Editing an antibody Fv against a DUF1330 protein

The starting design is an antibody Fv that sits across a largely helical face of its target, a DUF1330 domain-containing protein from an Acetobacteraceae bacterium. All structures and binding outcomes here are computed, not measured.

Target sequence: MSPFLTPHQEKTLAEKRPAYVIAEVEITDPAAFQDYVAQAVPTLAPYGGRIIANNPPDPKEGARPAGNILIAMFDSLEDAQKWYHSAAYTPTIKMRQRAANTRLFIVEGVP

Starting design: VH: DVQLQESGPSLVKPSQTLSLTCSVTGDSITSGFWSWIRKFPGNRLEYMGYVLDDGGTYYNPSLKSRISITRDTSKNQYYLDLNSVTTEDTATYYCANLPNGYWGQGTLVTVSA VL: DIVLTQSPATLSVTPGNSVSLSCRASQSLVFLLHWYQQKSHESPRLLIKYVSRRESGIPSRFRGRGRGTRFRLSINSVETEDFGMYFCQQIAQAPYTFGGGTKLEIK

The two are predicted to dock like this:
């Protein structure tokens, strides 16, 4: 895991690698989801997060994803993790879960 | 009822710092996010920045390092500082809580020698 | 920054007629767009959230629609109290920019 990298390896990774928060969002309560968005979206920018995709997918193969695909980009995995666990974002997670069926995960990108 | 009220000087000289206060009643500034927005002559609105319920801030890159937004939760107030102003900063300044649609009445600040 | 282009800049209308105001975004907002009204010497008033959700106390003659990059605000049977400026705002990406506005004025 990343805590076991040498200091040099950690510096190299941080300097080169973005991170992506990816979510499949099947809205089940549109009004509640709008309330979630009002609280959650402003929490991104202080950590350098920005939404780069938020559309229905165009399925090509396999099981069709449910709902929209949201992708938010951060300058580093560390920033994405700080955002996800932040005091500003964390309370909104239950709002999202009540308003939508979601699968959300964070993927470190390549340089 | 939530009310927001801007206060501060109406006239500021070029190169000085514009400092405004937003006083909030009826809700705590530790809930939601709290914004500064300005309206220039000619009806152009500019979103300046905000402070979150945990104290995190966002500043419009167009204002670069000139802007600072701070708060005092014990007074339920938040503040705008805009450094090194020019006549181009003449505008009506609003504080706002955007999720709930609450705006202050606005205060005209003129930057003039 | 996401640019919002509103048209027309000015719209002259006789009370009782209906109008439609346009807002176009430089990239997809999906549903992350609000509409405001601002009358002379007043603060902006939030009319419609998320394209189509009217705020409490907003008359049903105000209707919003659109998605993606193209949005409209319709006012059926304009009343004299409706004259003023109308702004769209995106909340998809900070800074949460505004359109240049449409002035609704009496013909």
């Amino acid at each position: 895991m990343s805590p076991f990298l040498t200091p040099h390896q950690e510096k190299t990774l941080a300097e080169k690698r973005p991170a992506y928060v990816i979510a499949e969002v099947e809205i089940t309560d549109p009004a509640a989801f709008q309330d979630y968005v009002a609280q959650a979206v402003p929490t991104l920018a202080p950590y350098g997060g920005r939404i780069i995709a938020n559309n229905p997918p165009d399925p090509k193969e396999g099981a069709r994803p449910a709902g929209n695909i949201l992708i938010a980009m951060f300058d580093s995995l560390e920033d994405a993790q700080k955002w996800y666990h932040s005091a500003a974002y964390t309370p909104t997670i239950k709002m999202r879960q009540r308003a939508a069926n979601t699968r959300l995960f964070i993927v470190e990108g390549v340089p | 009822d939530v009310q927001l009220q801007e206060s501060g000087p109406s006239l500021v000289k070029p190169s000085q710092t514009l400092s405004l206060t937003c006083s909030v009643t009826g809700d705590s500034i530790t809930s939601g996010f709290w914004s500064w927005i300005r309206k220039f002559p000619g009806n152009r609105l500019e979103y300046m920045g905000y402070v979150l319920d945990d104290g995190g801030t966002y500043y419009n890159p167009s204002l670069k390092s000139r802007i600072s937004i701070t708060r005092d939760t014990s007074k339920n107030q938040y503040y705008l500082d805009l450094n090194s102003v020019t006549t181009e900063d003449t505008a009506t300044y609003y504080c706002a809580n955007l999720p709930n649609g609450y705006w202050g009445q606005g205060t005209l600040v003129t930057v003039s020698a | 920054d996401i640019v919002l282009t509103q048209s027309p800049a000015t719209l002259s209308v006789t009370p009782g007629n209906s109008v439609s105001l346009s807002c176009r975004a430089s990239q997809s907002l999906v549903f992350l767009l609000h509409w405001y009204q601002q009358k002379s010497h007043e603060s902006p008033r939030l009319l419609i959230k998320y394209v189509s959700r009217r705020e409490s106390g907003i008359p049903s003659r105000f209707r919003g629609r659109g998605r993606g990059t193209r949005f409209r605000l319709s006012i059926n049977s304009v009343e004299t109290e409706d004259f003023g400026m109308y702004f769209c705002q995106q909340i998809a990406q900070a800074p949460y920019t505004f359109g240049g506005g449409t002035k609704l004025e009496i013909k």

Residues are numbered sequentially along each chain. Heavy F33, Y50 and L52 gather around target P42, with heavy L52 also reaching target T43 and P46. Light F31 and L32 rest against target V37, light Y50 hydrogen-bonds to the backbone of target Q34, and light R53 forms a salt bridge with target D35.

Step 1 combines heavy L52->Y and light L32->I. As long as both are included, the binder is predicted to fall far short of the starting design. The original leucines cover target P42, T43 and P46 from the heavy side and target V37 from the light. The variant cannot be placed reliably, so its contacts are unknown and neither edit can be singled out.

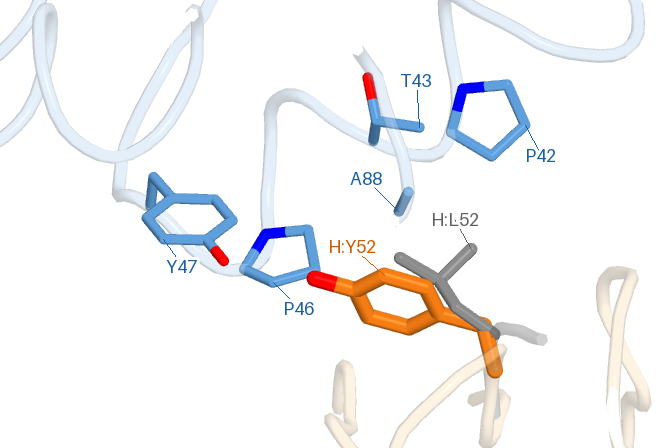
Heavy L52->Y is overlaid on the earlier pose near target P42, T43 and P46, with the old side chain gray, the new orange and the target blue. Dashes in these pictures mark polar contacts in a single prediction; the text counts only contacts that most of the models share.

Step 2 makes heavy L52->D alone, and predicted affinity appears far lower than at the start. No dependable binding arrangement emerges. Aspartate is short and charged, so it plausibly loses leucine's fit against target P42 and P46 while being costly to bury.

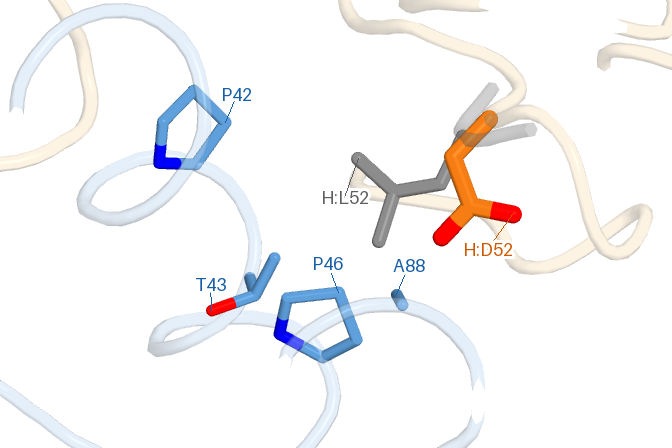
Heavy L52->D is overlaid on the earlier pose beside target P42, T43, P46 and A88.

Step 3 pairs heavy F33->Y with heavy D53->A, which, per the model, probably enhances recognition. The tyrosine lies against target P42 as the phenylalanine did, while the alanine gives up a faint touch on target A88. Light V30 and F31 lose contact with target N54 and F33, respectively. These contacts do not explain the gain, but both edits enter the best design so far.

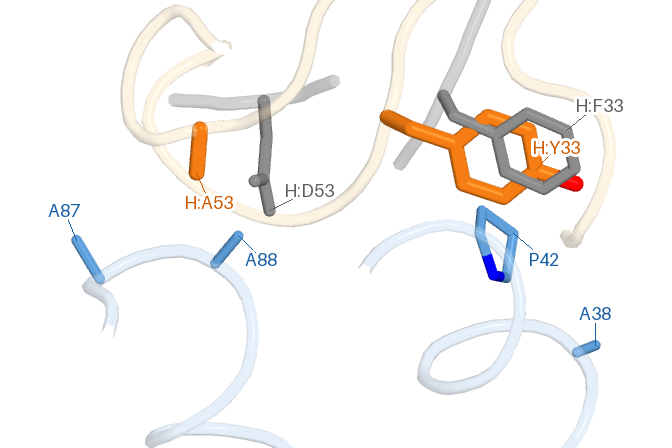
Heavy F33->Y and D53->A appear with target A38, P42, A87 and A88.

In step 4 the binder is given light R53->Y and is expected to bind far worse. In CDR-L2, arginine pairs with target D35 and hydrogen-bonds to the backbone of target A31, whereas tyrosine only leans on target Q34. A neutral ring apparently cannot replace those polar links.

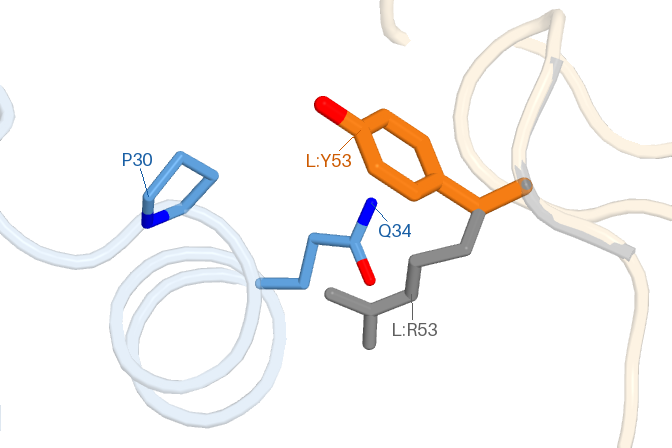
Light R53->Y appears near target P30 and Q34, with the old binder overlaid on the new pose.

Step 5 makes heavy P99->D and light L32->F, and the computed verdict is much weaker binding. Beforehand, the CDR-H3 proline meets target Q39 and the leucine meets target V37. Afterward the placement is uncertain, and the new charge, the added bulk or both could be responsible.

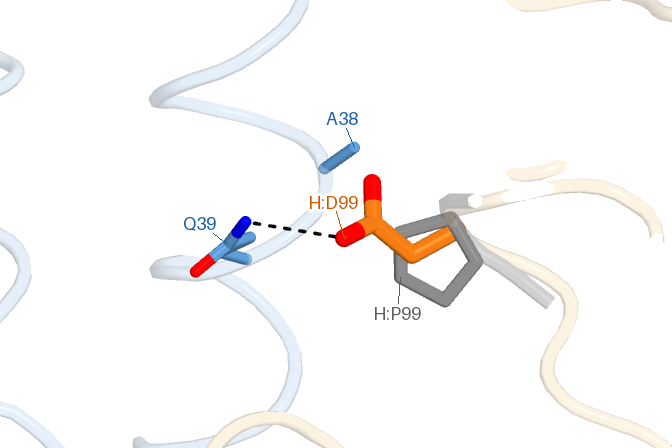
Heavy P99->D is shown with target A38 and Q39.

With heavy L52->Y and light R53->E in step 6, predicted binding goes down sharply. The leucine had touched target T43, P46 and A88, and the arginine target A31 and D35. No trustworthy arrangement replaces this. Glutamate may repel target D35 and tyrosine may crowd the leucine's site, but the effects are not separated.

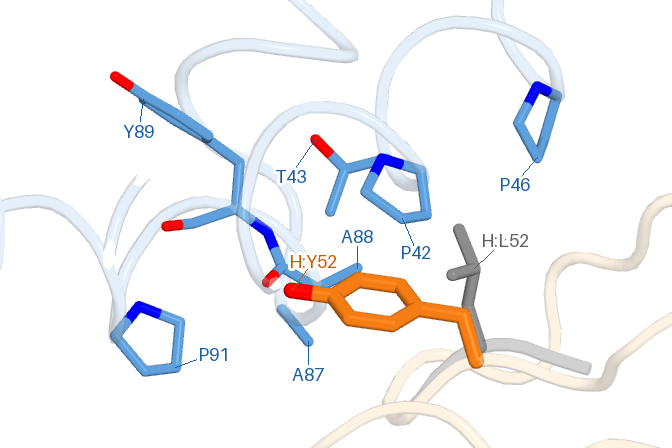
Heavy L52->Y is overlaid on the earlier pose among target P42, T43, P46 and A88.

Step 7 introduces heavy G56->A and Y58->F in CDR-H2. With both included, the binder is predicted to outbind the best design so far. Alanine reaches target Y47, where glycine only grazed target P46, and phenylalanine settles on target A45 and P46, where tyrosine made little contact. Heavy Y50 also gains target P46, although light F31 loses target V37. Closer nonpolar packing is a reasonable explanation, and the pair is carried forward.

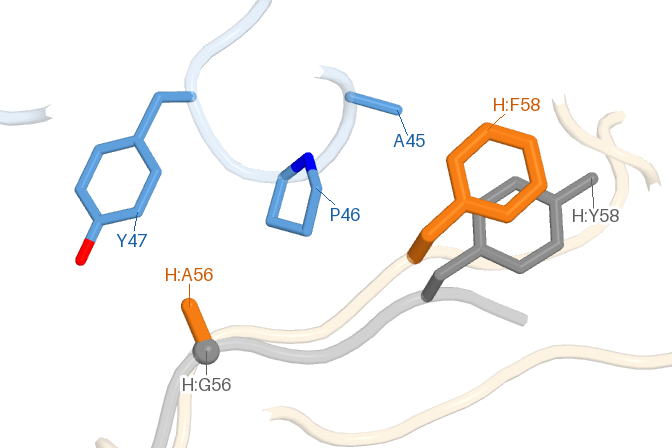
Heavy G56->A and Y58->F appear with target A45, P46 and Y47.

Step 8 makes heavy Y50->V and light Y96->K, and modelled affinity seems far lower. Both tyrosines lie against target P42, and the heavy one also hydrogen-bonds to its backbone. The variant has no clear placement. Aromatic faces suit proline rings, so removing two probably dismantles much of this site.

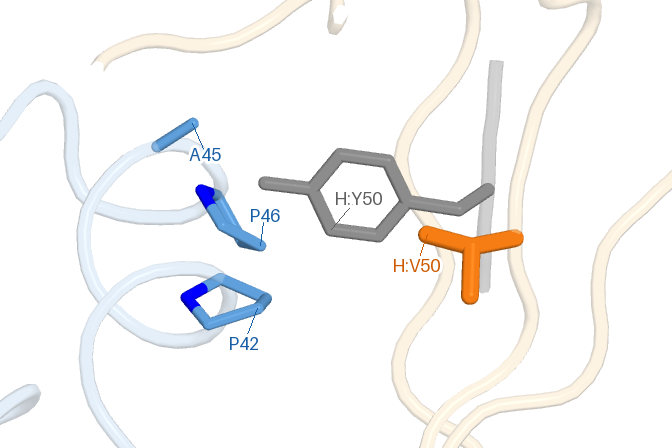
Heavy Y50->V is shown with target P42, A45 and P46.

Step 9 combines heavy Y50->L and light R53->S, which the model suggests impairs recognition. Leucine loses the tyrosine's hold on target P42 and P46 and only brushes target A45. Serine keeps a hydrogen bond to target Q34 but drops the links to target A31 and D35. Either loss could matter, as could the shift of heavy D54 and A56 away from target Y47.

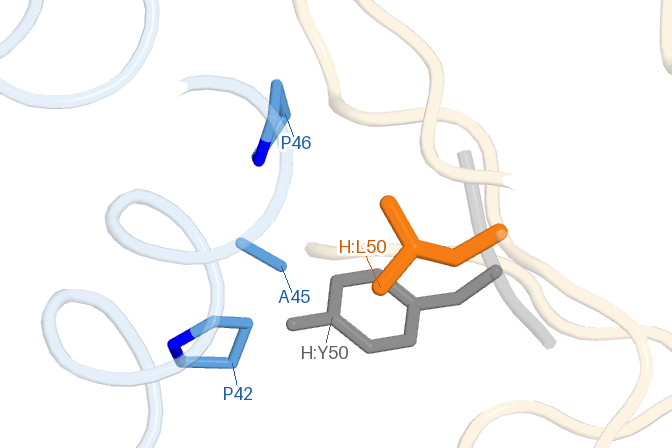
Heavy Y50->L is shown with target P42, A45 and P46.

Given light I91->S and Y96->F in step 10, the binder is expected to bind better. Locally, CDR-L3 changes little: light position 91 still skims target V41, and the ring at light 96 still meets target P42. Light F31 and L32, however, regain contact with target V37, suggesting an indirect improvement in seating. Both edits are kept.

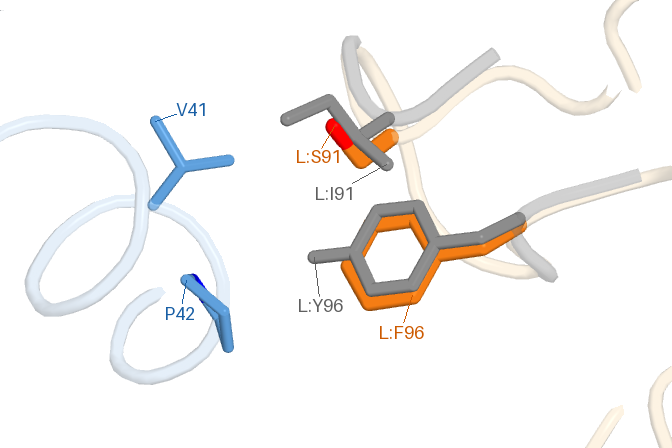
Light I91->S and Y96->F appear with target V41 and P42.

For step 11, heavy A56->N with light F96->L, the prediction is much poorer binding. Asparagine trades alanine's packing on target Y47 for a hydrogen bond, while leucine loses the ring's contact with target P42. The new bond seemingly does not make up for the lost packing.

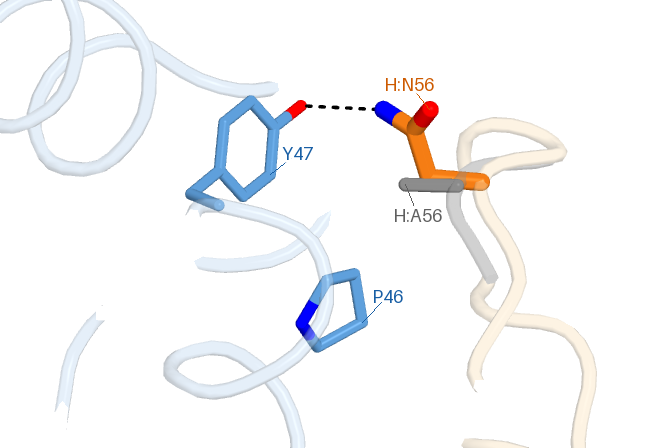
Heavy A56->N is shown with target P46 and Y47.

Under heavy Y33->E and D54->M in step 12, computed binding drops steeply. Glutamate still touches target P42, but offers a charge in place of a ring. Methionine keeps contact with target A87 but lacks aspartate's hydrogen bonds to target Y47 and the backbone of target A88. Heavy L52 and F58 also slip off target P46. Both edits may contribute.

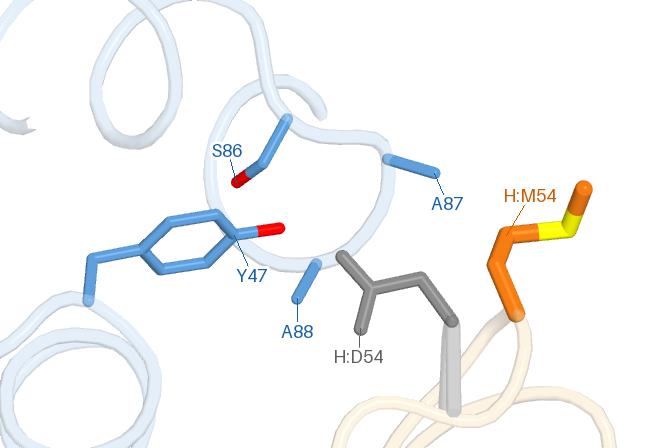
Heavy D54->M is shown with target Y47, S86, A87 and A88.

Step 13 makes heavy L52->M and A56->D. While it carries these, the binder is predicted to trail the best design so far badly. Leucine had spanned target P42, T43, P46 and A88, and alanine had met target Y47. The new contacts are unresolved, though a flexible chain and a charge may each disturb this compact nonpolar patch.

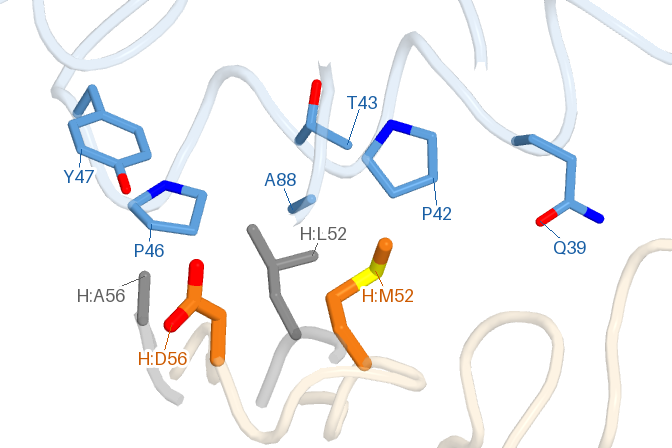
Heavy L52->M and A56->D appear with target P42, T43, P46, Y47 and A88.

Step 14 makes light L32->S alone, and predicted affinity appears higher. Serine nearly gives up leucine's contact with target V37. However, light Y50 gains a hydrogen bond to the backbone of target A38, light R53 closes on target A31, and light Q93 meets target R50. The smaller side chain may let its neighbours settle closer, and it is retained.

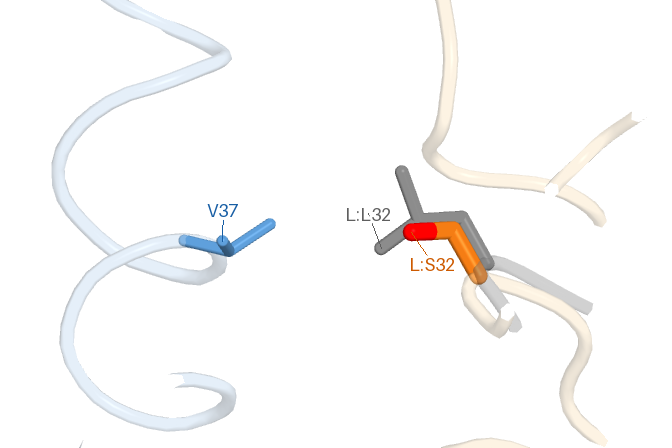
Light L32->S is shown with target V37.

Step 15 is heavy Y50->F, which, per the model, probably leaves recognition intact. The hydrogen bond to the backbone of target P42 disappears, but the ring still covers target P42 and P46. The ring therefore seems to matter more than its hydroxyl. With no clear gain, tyrosine stays.

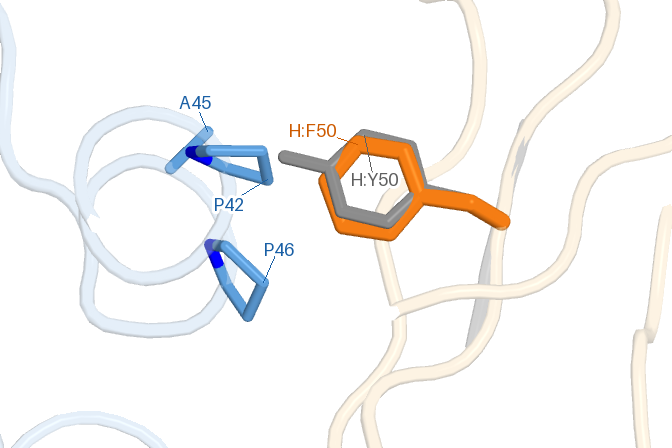
Heavy Y50->F is shown with target P42, A45 and P46.

If the binder receives light A92->R and F96->S, as in step 16, it is expected to bind worse. Arginine exchanges alanine's glancing contacts with target V41 and I51 for one with target N54, and serine loses the ring's contact with target P42. Light Q93 also releases target R50 and I51. Either the missing ring or the disturbed loop could account for the decline.

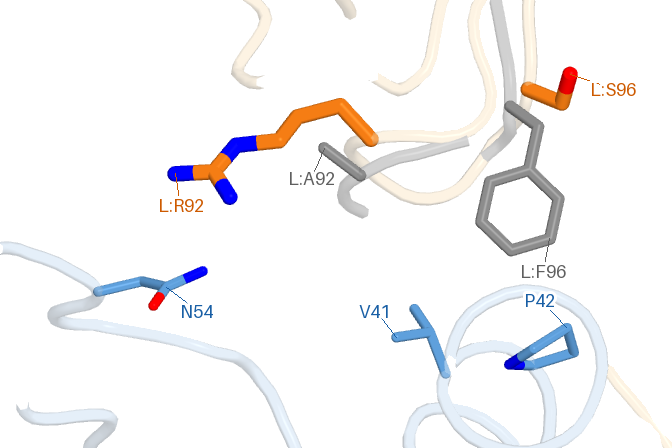
Light A92->R and F96->S appear with target V41, P42 and N54.

With light F31->W in step 17, predicted binding stays about level. Both rings lie against target F33, Q34 and V37, so the larger one apparently fits without adding anything. Phenylalanine remains.

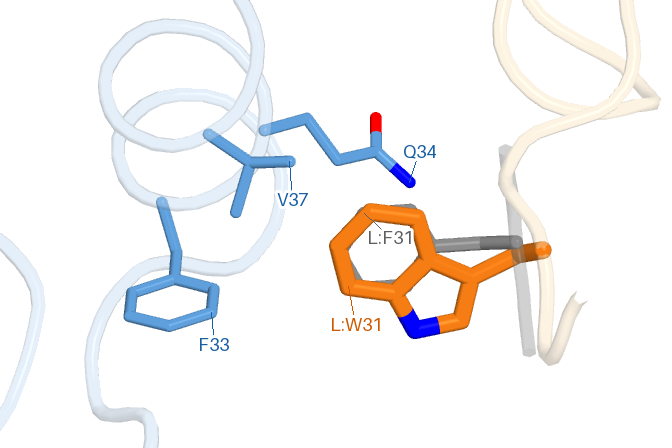
Light F31->W is shown with target F33, Q34 and V37.

The best design overall comes from step 14 and is predicted to bind far better than the start, with a confidently modelled interface. It carries heavy F33->Y, D53->A, G56->A and Y58->F, and light L32->S, I91->S and Y96->F.

Final design: VH: DVQLQESGPSLVKPSQTLSLTCSVTGDSITSGYWSWIRKFPGNRLEYMGYVLADGATFYNPSLKSRISITRDTSKNQYYLDLNSVTTEDTATYYCANLPNGYWGQGTLVTVSA VL: DIVLTQSPATLSVTPGNSVSLSCRASQSLVFSLHWYQQKSHESPRLLIKYVSRRESGIPSRFRGRGRGTRFRLSINSVETEDFGMYFCQQSAQAPFTFGGGTKLEIK

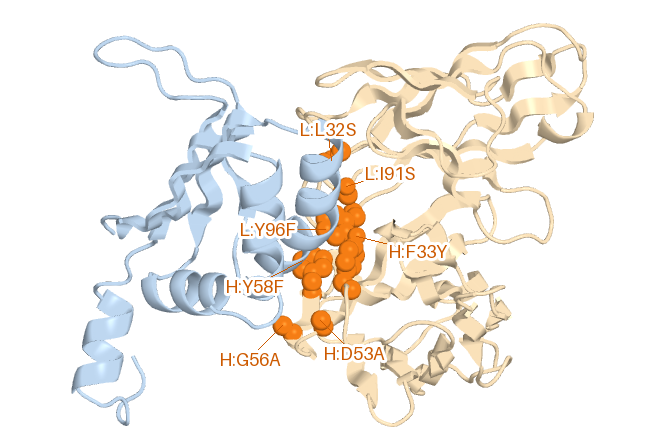
The final complex shows the target in pale blue and the binder in pale orange, with side chains that differ from the start as orange spheres.

Against this target, the predictions favor aromatic rings at heavy 33, heavy 50 and light 96 around target P42, with leucine at heavy 52 beside them. Alanine at heavy 56 and phenylalanine at heavy 58, favored as a pair, extend that nonpolar cover over target A45, P46 and Y47. Polar links flank it: aspartate at heavy 54 bonds to target Y47 and A88, arginine at light 53 to target A31 and D35, and tyrosine at light 50 and glutamine at light 93 to the target backbone. Near target V37, light 31 accepts phenylalanine or tryptophan, and light 32 does better with serine than with leucine.

The predictions most directly disfavor aspartate at heavy 52 and tyrosine in place of light R53. The paired edits also argue, less specifically, against stripping the rings from around target P42, adding charge to that nonpolar patch, or giving up the hydrogen bonds of heavy D54.